The starting design is a nanobody modelled against the acyl-CoA-binding protein of Cymbomonas tetramitiformis. Its CDR3 loop lies across the target's helices, while CDR1, CDR2 and part of the framework gather around a target loop and the start of the next helix.

Target sequence: MTSIQEEFDKACQDAKKLPSSLPNEDRLYFYSHFKQATEGDISAPRPGMLDFTGKAKWDAWNQLKGMDKNDAMTKYLEKFRPMKDSCTE

Starting nanobody: EVQLVESGGGLVQAGGSLRLSCAASGSISSIDLVGWYRQAPGKQRVVVASITSDGITMYSNSVKGRFTISRDNAKNTVYLQMNSLKPEDTAVYYCWLSSLRTDDYWGQGTQVTVSS

Co-folded model of the target and the binder:
């Protein structure tokens, strides 16, 4: 069974509900591990200077190049679980 | 889900002006970066202008002084005023929204053609 996959899918839905105060570092962590877990290694070129949000996302995803998809799911979950508890209140 | 609809493109003589509009189906007030990319035939898509959530504007060197980006958060609309148009400005122009949480949102593009 794919219990890690089911937990990951649930966590991705719940992460959309994290507060707007979430630091950019954490936003990029979730974004990059989600992309690595669902699509694998980044293959698109790095965006140019005026697209600084795209550059930040590209760099965060590129840092995970070679990471196994299941490992990316696990790291996503390890990051999310402590935040789920703090957001429920 | 945000959908983007561009308008205002067309054919214009060199030296002329066009104003592009991009209407978003949802709020753009909290989107980190909004702007316009363009893609000339056979070229990569490049950003020409962007504006931050707090109103800071940025332009490529090729359009500085000629193009002005603005946003109307009440109407969820982004504008690009293009003056002193040149044949090298000919491209498909894409409205674009970028956030650190998700993949970018893109319009379908509007053609701008500048005749010499």
């Amino acid at each position: 069974m794919t219990s890690i996959q089911e937990e990951f899918d649930k966590a991705c839905q719940d992460a959309k509900k994290l507060p707007s105060s979430l630091p950019n570092e954490d936003r990029l962590y979730f974004y990059s591990h989600f992309k690595q877990a669902t699509e694998g290694d980044i293959s698109a070129p790095r965006p140019g200077m005026l697209d600084f949000t795209g550059k930040a996302k590209w760099d965060a995803w590129n840092q995970l190049k070679g990471m196994d998809k299941n490992d990316a799911m696990t790291k996503y979950l390890e990051k999310f679980r402590p935040m789920k508890d703090s957001c429920t209140e | 889900e945000v959908q983007l609809v561009e308008s205002g493109g067309g054919l214009v003589q060199a030296g002329g002006s066009l104003r592009l509009s991009c209407a978003a189906s949802g709020s753009i007030s909290s989107i980190d970066l909004v702007g316009w990319y363009r893609q000339a035939p056979g070229k990569q898509r490049v950003v020409v202008a962007s504006i931050t959530s707090d109103g800071i504007t940025m332009y490529s060197n090729s359009v500085k002084g000629r193009f002005t980006i603005s946003r109307d958060n009440a109407k969820n609309t982004v504008y690009l005023q293009m003056n002193s148009l040149k044949p090298e400005d000919t491209a498909v122009y894409y409205c674009w929204l970028s956030s650190l949480r998700t993949d970018d949102y893109w319009g379908q593009g509007t053609q701008v053609t500048v005749s010499s």

All structures and binding effects here are a prediction model's presumably sensible guesses, and none has been measured. Residues are numbered sequentially along each chain, without an antibody numbering scheme.

In CDR3, Leu100 rests against the target's Asn24, Arg27, Leu28 and Thr53, while Asp103 and Asp104 form salt bridges with target Lys35 and Lys57, respectively. The binder's Leu33, Thr52 and Met58 surround target Phe52. Every mutation is made in the nanobody, and each mutant is compared with the parent sequence, meaning the best design so far.

Histidine in place of Tyr59, with lysine in place of Ser98, is predicted to diminish binding greatly. Ser98 hydrogen-bonds to target Thr53, whereas Tyr59 only grazes target Leu50. The mutant cannot be placed reliably. A long, positive lysine may fit poorly near target Lys57, though neither mutation is tested alone.

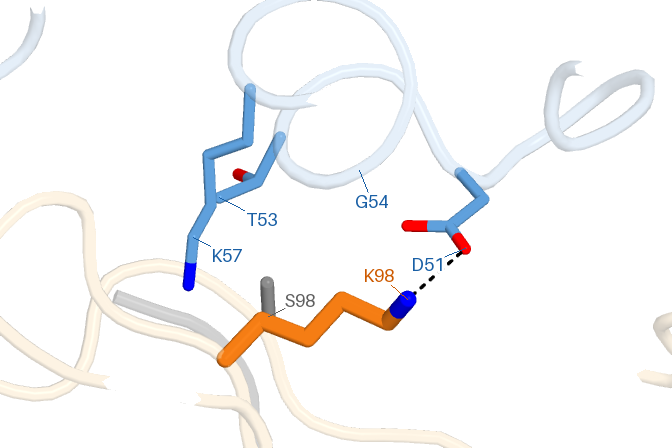
Lysine (orange) in place of Ser98 (gray), with target Asp51, Thr53 and Lys57 in blue. Only one of the repeated predictions is pictured each time, with dashes for its possible hydrogen bonds; the text counts only contacts that most of the models share.

The calculation favors arginine in place of Ser30 together with alanine in place of Met58. Position 30 has no stable target contact before or after. Alanine gives up methionine's packing against target Phe52, while binder Val47 gains contact with target Asp51. These contacts do not readily explain the gain, but the mutant becomes the parent sequence.

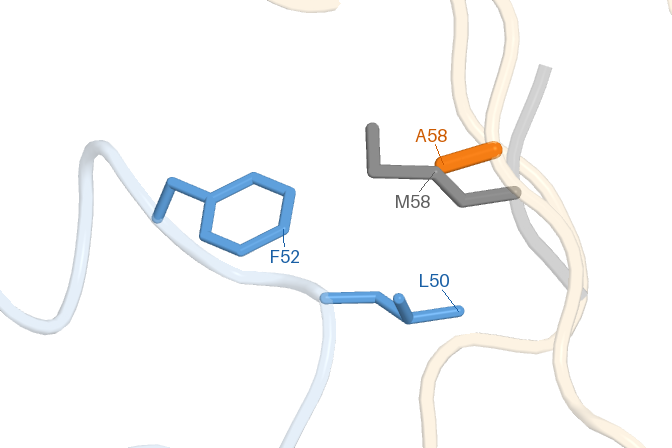
Alanine in place of Met58, with target Leu50 and Phe52.

Valine in place of Ala58, plus asparagine in place of Leu100, is strongly disfavored by the calculation. No dependable binding arrangement emerges. Ala58 hardly reaches the target, so trading the well-packed leucine for a polar amide seems the likelier cause.

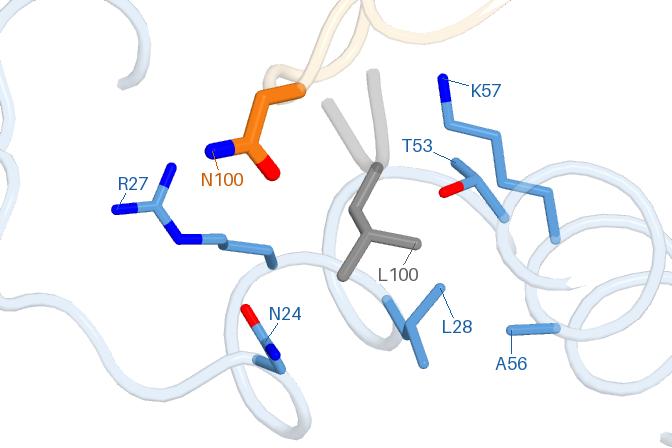
Asparagine in place of Leu100, with target Asn24, Arg27, Leu28 and Thr53.

With glycine in place of Arg30 and glutamate in place of Ser99, predicted binding diminishes. Position 99 keeps its hydrogen bond to target Lys57, which uses the binder's backbone and so can survive a side-chain swap. Elsewhere, Tyr37 stops packing against target Asp51, and Arg101 loses its bond to the backbone of target Pro19. Either mutation could be responsible.

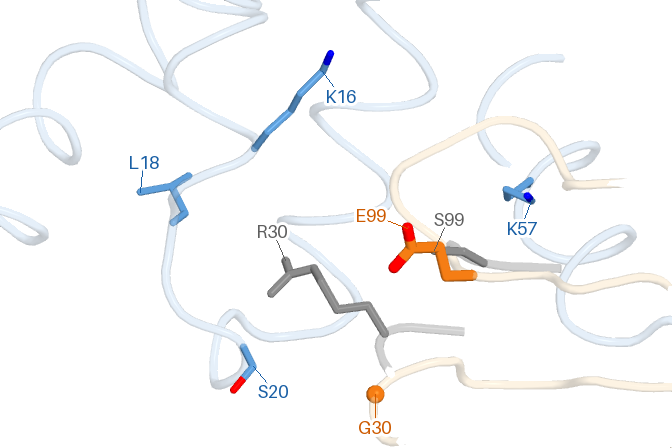
Glutamate in place of Ser99 and glycine in place of Arg30, with target Lys16, Leu18, Ser20 and Lys57.

Glycine in place of Asp104 is predicted to diminish binding sharply. The salt bridge to target Lys57 is removed, and the model finds no convincing pose. That pairing apparently outweighs any repulsion from nearby target Asp51, although glycine may also loosen the loop.

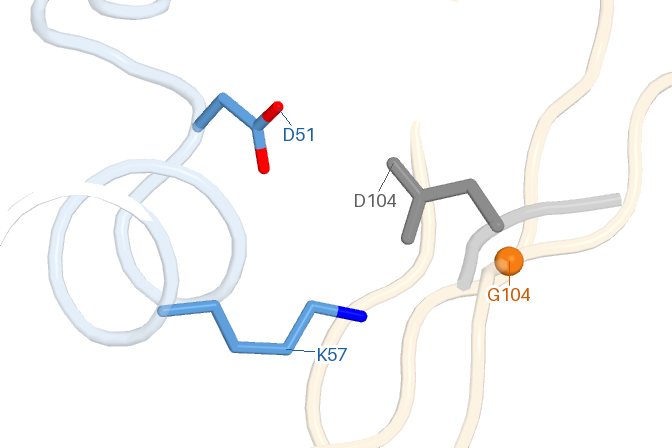
Glycine in place of Asp104, with target Asp51 and Lys57.

The calculation heavily disfavors threonine in place of Leu100. Threonine still touches target Asn24, Leu28 and Thr53, and even adds a hydrogen bond to Asn24, but it no longer packs against Arg27. This single mutation suggests that the site rewards leucine's reach and nonpolar surface more than an extra polar bond.

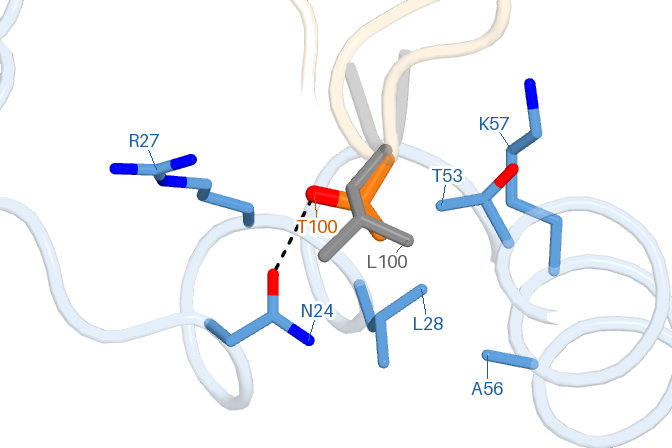
Threonine in place of Leu100, with target Asn24, Arg27, Leu28 and Thr53.

Valine in place of Arg30 leaves predicted binding about the same. Neither residue engages the target consistently, which may explain why such different side chains are tolerated. The parent sequence keeps arginine.

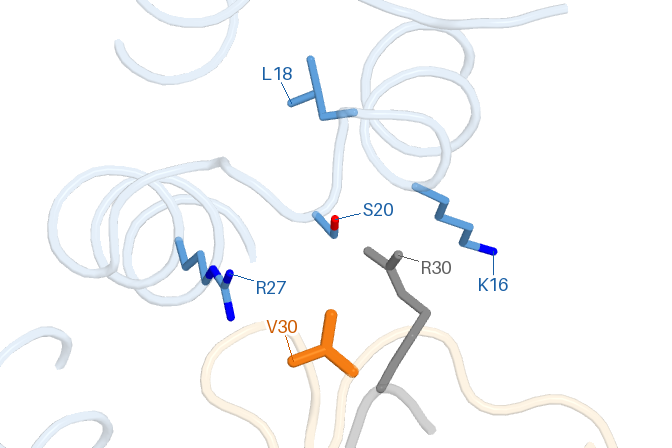
Valine in place of Arg30, with target Lys16, Leu18, Ser20 and Arg27.

A mutant with asparagine in place of Trp96 and threonine in place of Ser98 is strongly disfavored by the calculation. In the parent sequence, Trp96 lies against target Asp51 and Ser98 bonds to target Thr53; the mutant has no trustworthy pose. Losing the broad ring or adding a branch at position 98 could each disturb the fit.

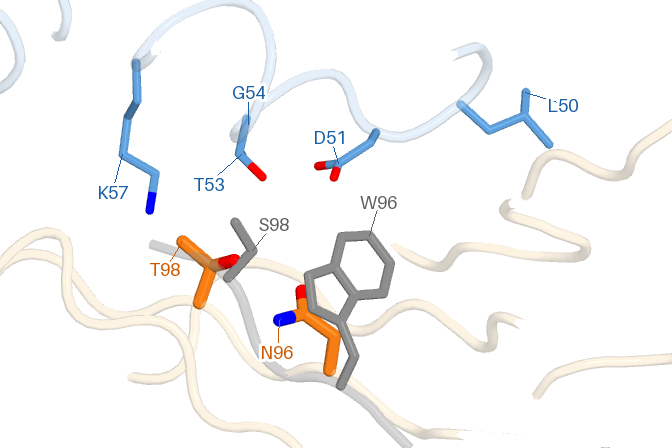
Threonine in place of Ser98 and asparagine in place of Trp96, laid onto the earlier design's pose, with target Asp51 and Thr53.

On its own, asparagine in place of Ser98 is predicted to diminish binding severely. The small hydroxyl that bonds to target Thr53 gives way to a larger amide, and the nanobody's placement becomes uncertain. Space here is probably tight.

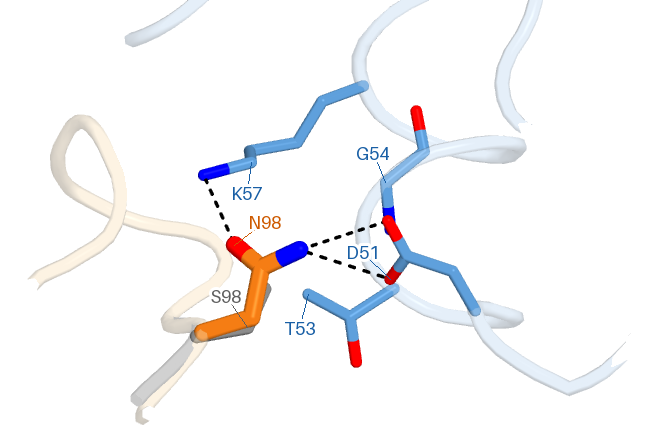
Asparagine in place of Ser98, with target Asp51, Thr53, Gly54 and Lys57.

Methionine in place of Arg101 is predicted to boost binding. Arginine bonds to the backbone of target Leu18 and Pro19, but holds its positive charge near target Arg27. Methionine gives up those bonds, keeps the packing against target Leu22 and Arg27, and adds Ala15 and Phe30. A neutral, flexible chain plausibly suits this largely nonpolar patch. Binder Arg30 also now reaches target Ser20 and Arg27, and the mutation is carried forward.

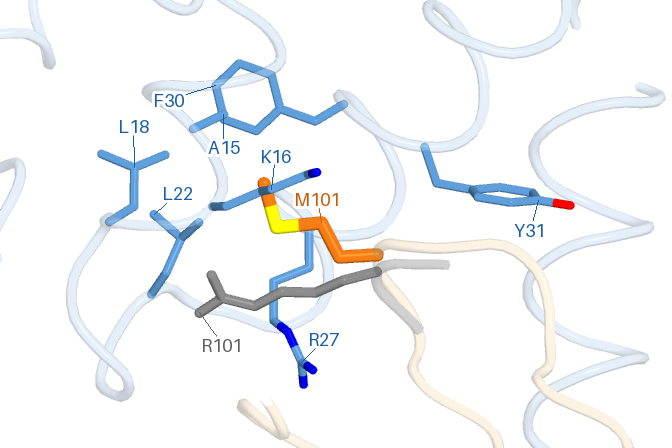
Methionine in place of Arg101, with target Ala15, Leu22, Arg27 and Phe30.

Alanine in place of Leu33, combined with tryptophan in place of Ala58, greatly diminishes predicted binding. Alanine loses leucine's packing against target Phe52 and Thr53, while tryptophan settles against target Leu50. Uncovering Phe52 is a plausible cost, but the bulky ring may contribute too.

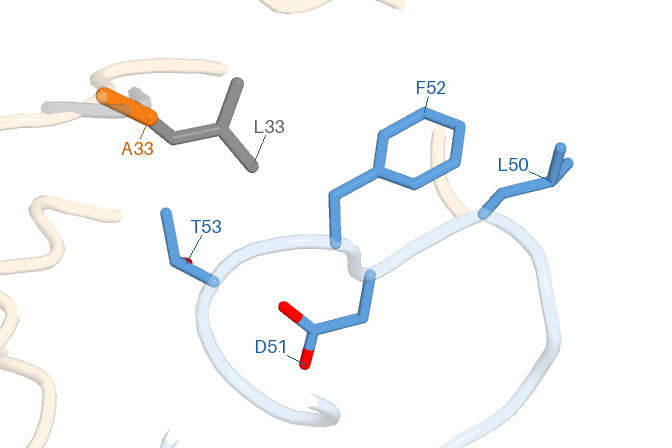
Alanine in place of Leu33, with target Phe52 and Thr53.

The calculation is essentially indifferent to aspartate in place of Arg30. A salt bridge to target Arg27 replaces a like-charge encounter, but arginine's packing and its bond to the backbone of target Ser20 disappear, as does binder Ser99's bond to Arg27. Gains and losses may cancel, and Arg30 stays.

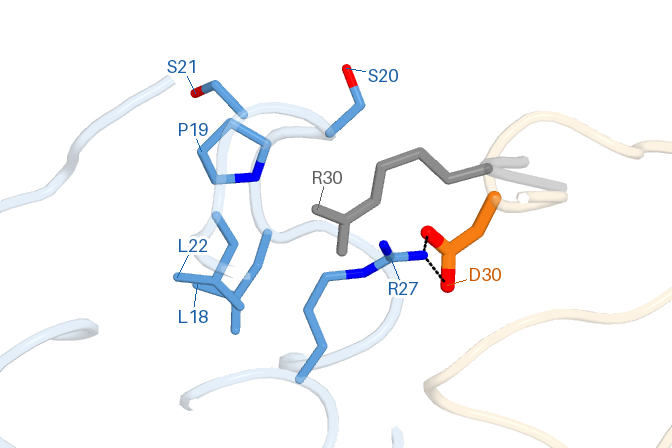
Aspartate in place of Arg30, with target Ser20 and Arg27.

Glycine in place of Ser99, with isoleucine in place of Asp103, is heavily disfavored by the calculation. Glycine keeps the backbone bond to target Lys57 but loses serine's bond to target Arg27. Isoleucine can make neither aspartate's hydrogen bond to target Tyr31 nor its salt bridge to Lys35. These polar losses probably matter, though their shares cannot be separated.

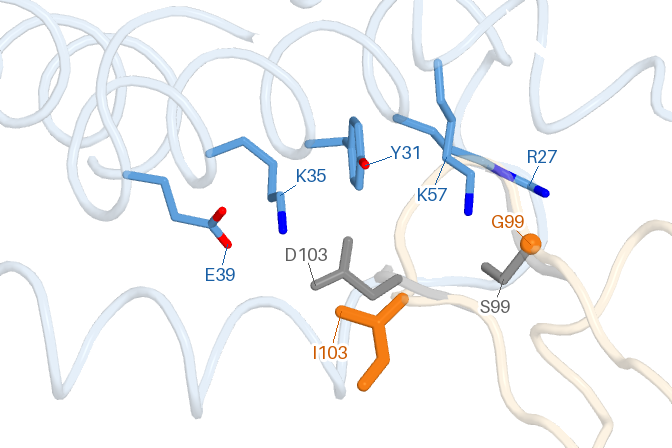
Isoleucine in place of Asp103 and glycine in place of Ser99, with target Arg27, Tyr31, Lys35 and Lys57.

Together, valine in place of Leu33 and isoleucine in place of Ser50 are predicted to boost binding. Valine lets go of target Thr53 but stays against Phe52. Isoleucine joins it on that ring, where serine only brushed target Leu50. Fuller nonpolar cover of Phe52 is a reasonable explanation, and both mutations enter the parent sequence.

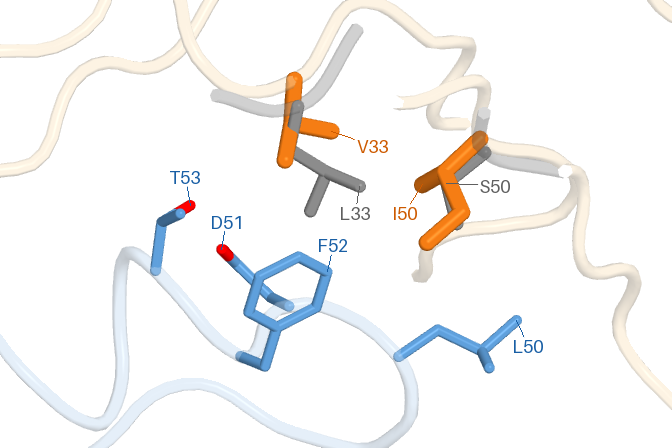
Valine in place of Leu33 and isoleucine in place of Ser50, with target Leu50, Phe52 and Thr53.

With glycine in place of Val33 and asparagine in place of Asp103, predicted binding diminishes steeply. Glycine offers target Phe52 no side chain. Asparagine hydrogen-bonds to target Lys35, but lacks the salt bridge and the bond to Tyr31. Both patches lose contacts, so neither mutation can take all the blame.

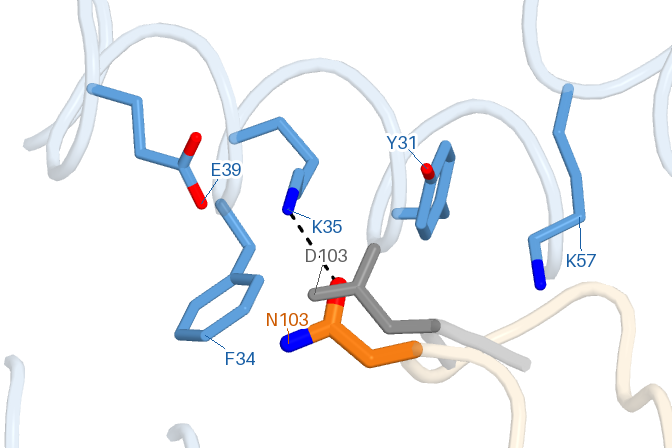
Asparagine in place of Asp103, with target Tyr31, Lys35 and Glu39.

Asparagine in place of Ser98, now in the updated parent sequence, is strongly disfavored by the calculation. The amide bonds to target Thr53 and Lys57, yet binder Asp103 loses its bond to target Tyr31, and Val47 its packing against target Asp51. The larger residue seems to gain local contacts at the expense of the wider fit.

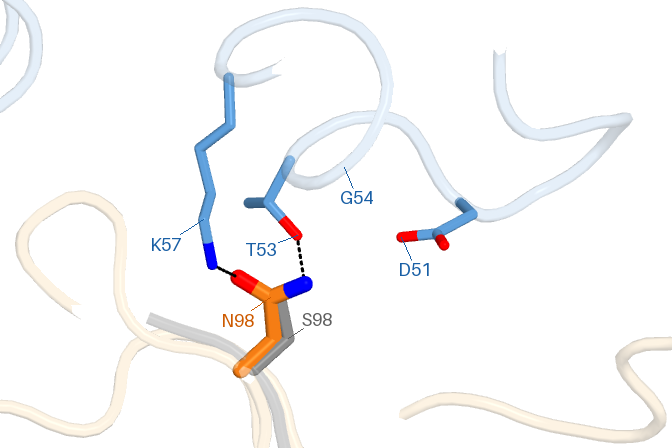
Asparagine in place of Ser98, with target Asp51, Thr53 and Lys57.

The best design overall has arginine in place of Ser30, valine in place of Leu33, isoleucine in place of Ser50, alanine in place of Met58 and methionine in place of Arg101. The calculation favors it over the start by a wide margin and predicts its interface with confidence.

Final nanobody: EVQLVESGGGLVQAGGSLRLSCAASGSISRIDVVGWYRQAPGKQRVVVAIITSDGITAYSNSVKGRFTISRDNAKNTVYLQMNSLKPEDTAVYYCWLSSLMTDDYWGQGTQVTVSS

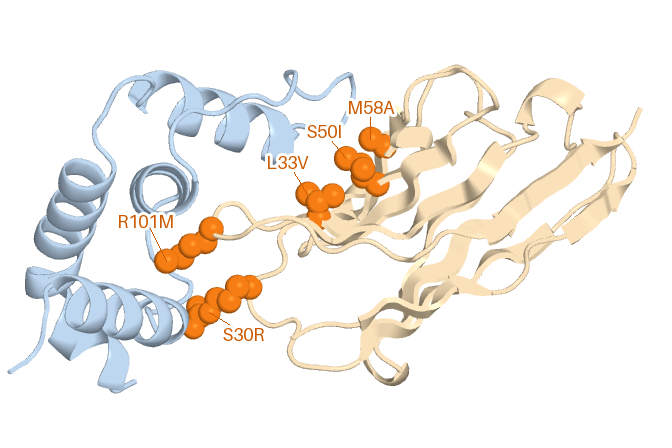
The final complex, with the target pale blue, the binder pale orange and side chains that differ from the start as orange spheres.

Against this target, the predictions favor a CDR3 that combines nonpolar packing with well-placed charge. Leu100 and Met101 supply long hydrophobic side chains around target Arg27, Leu28 and Phe30. A small serine at position 98 bonds to target Thr53, and Asp104 pairs with target Lys57. Asp103, facing target Tyr31 and Lys35, and Trp96, against target Asp51, also look worth keeping, though they change only in double mutants.

Outside CDR3, the predictions favor aliphatic side chains at positions 33 and 50, as a pair, around target Phe52, while position 30 tolerates varied chemistry. They argue against enlarging Ser98, putting a polar residue at position 100 or removing the acid at 104, and, less certainly, against neutralizing Asp103 or shrinking position 33 below valine.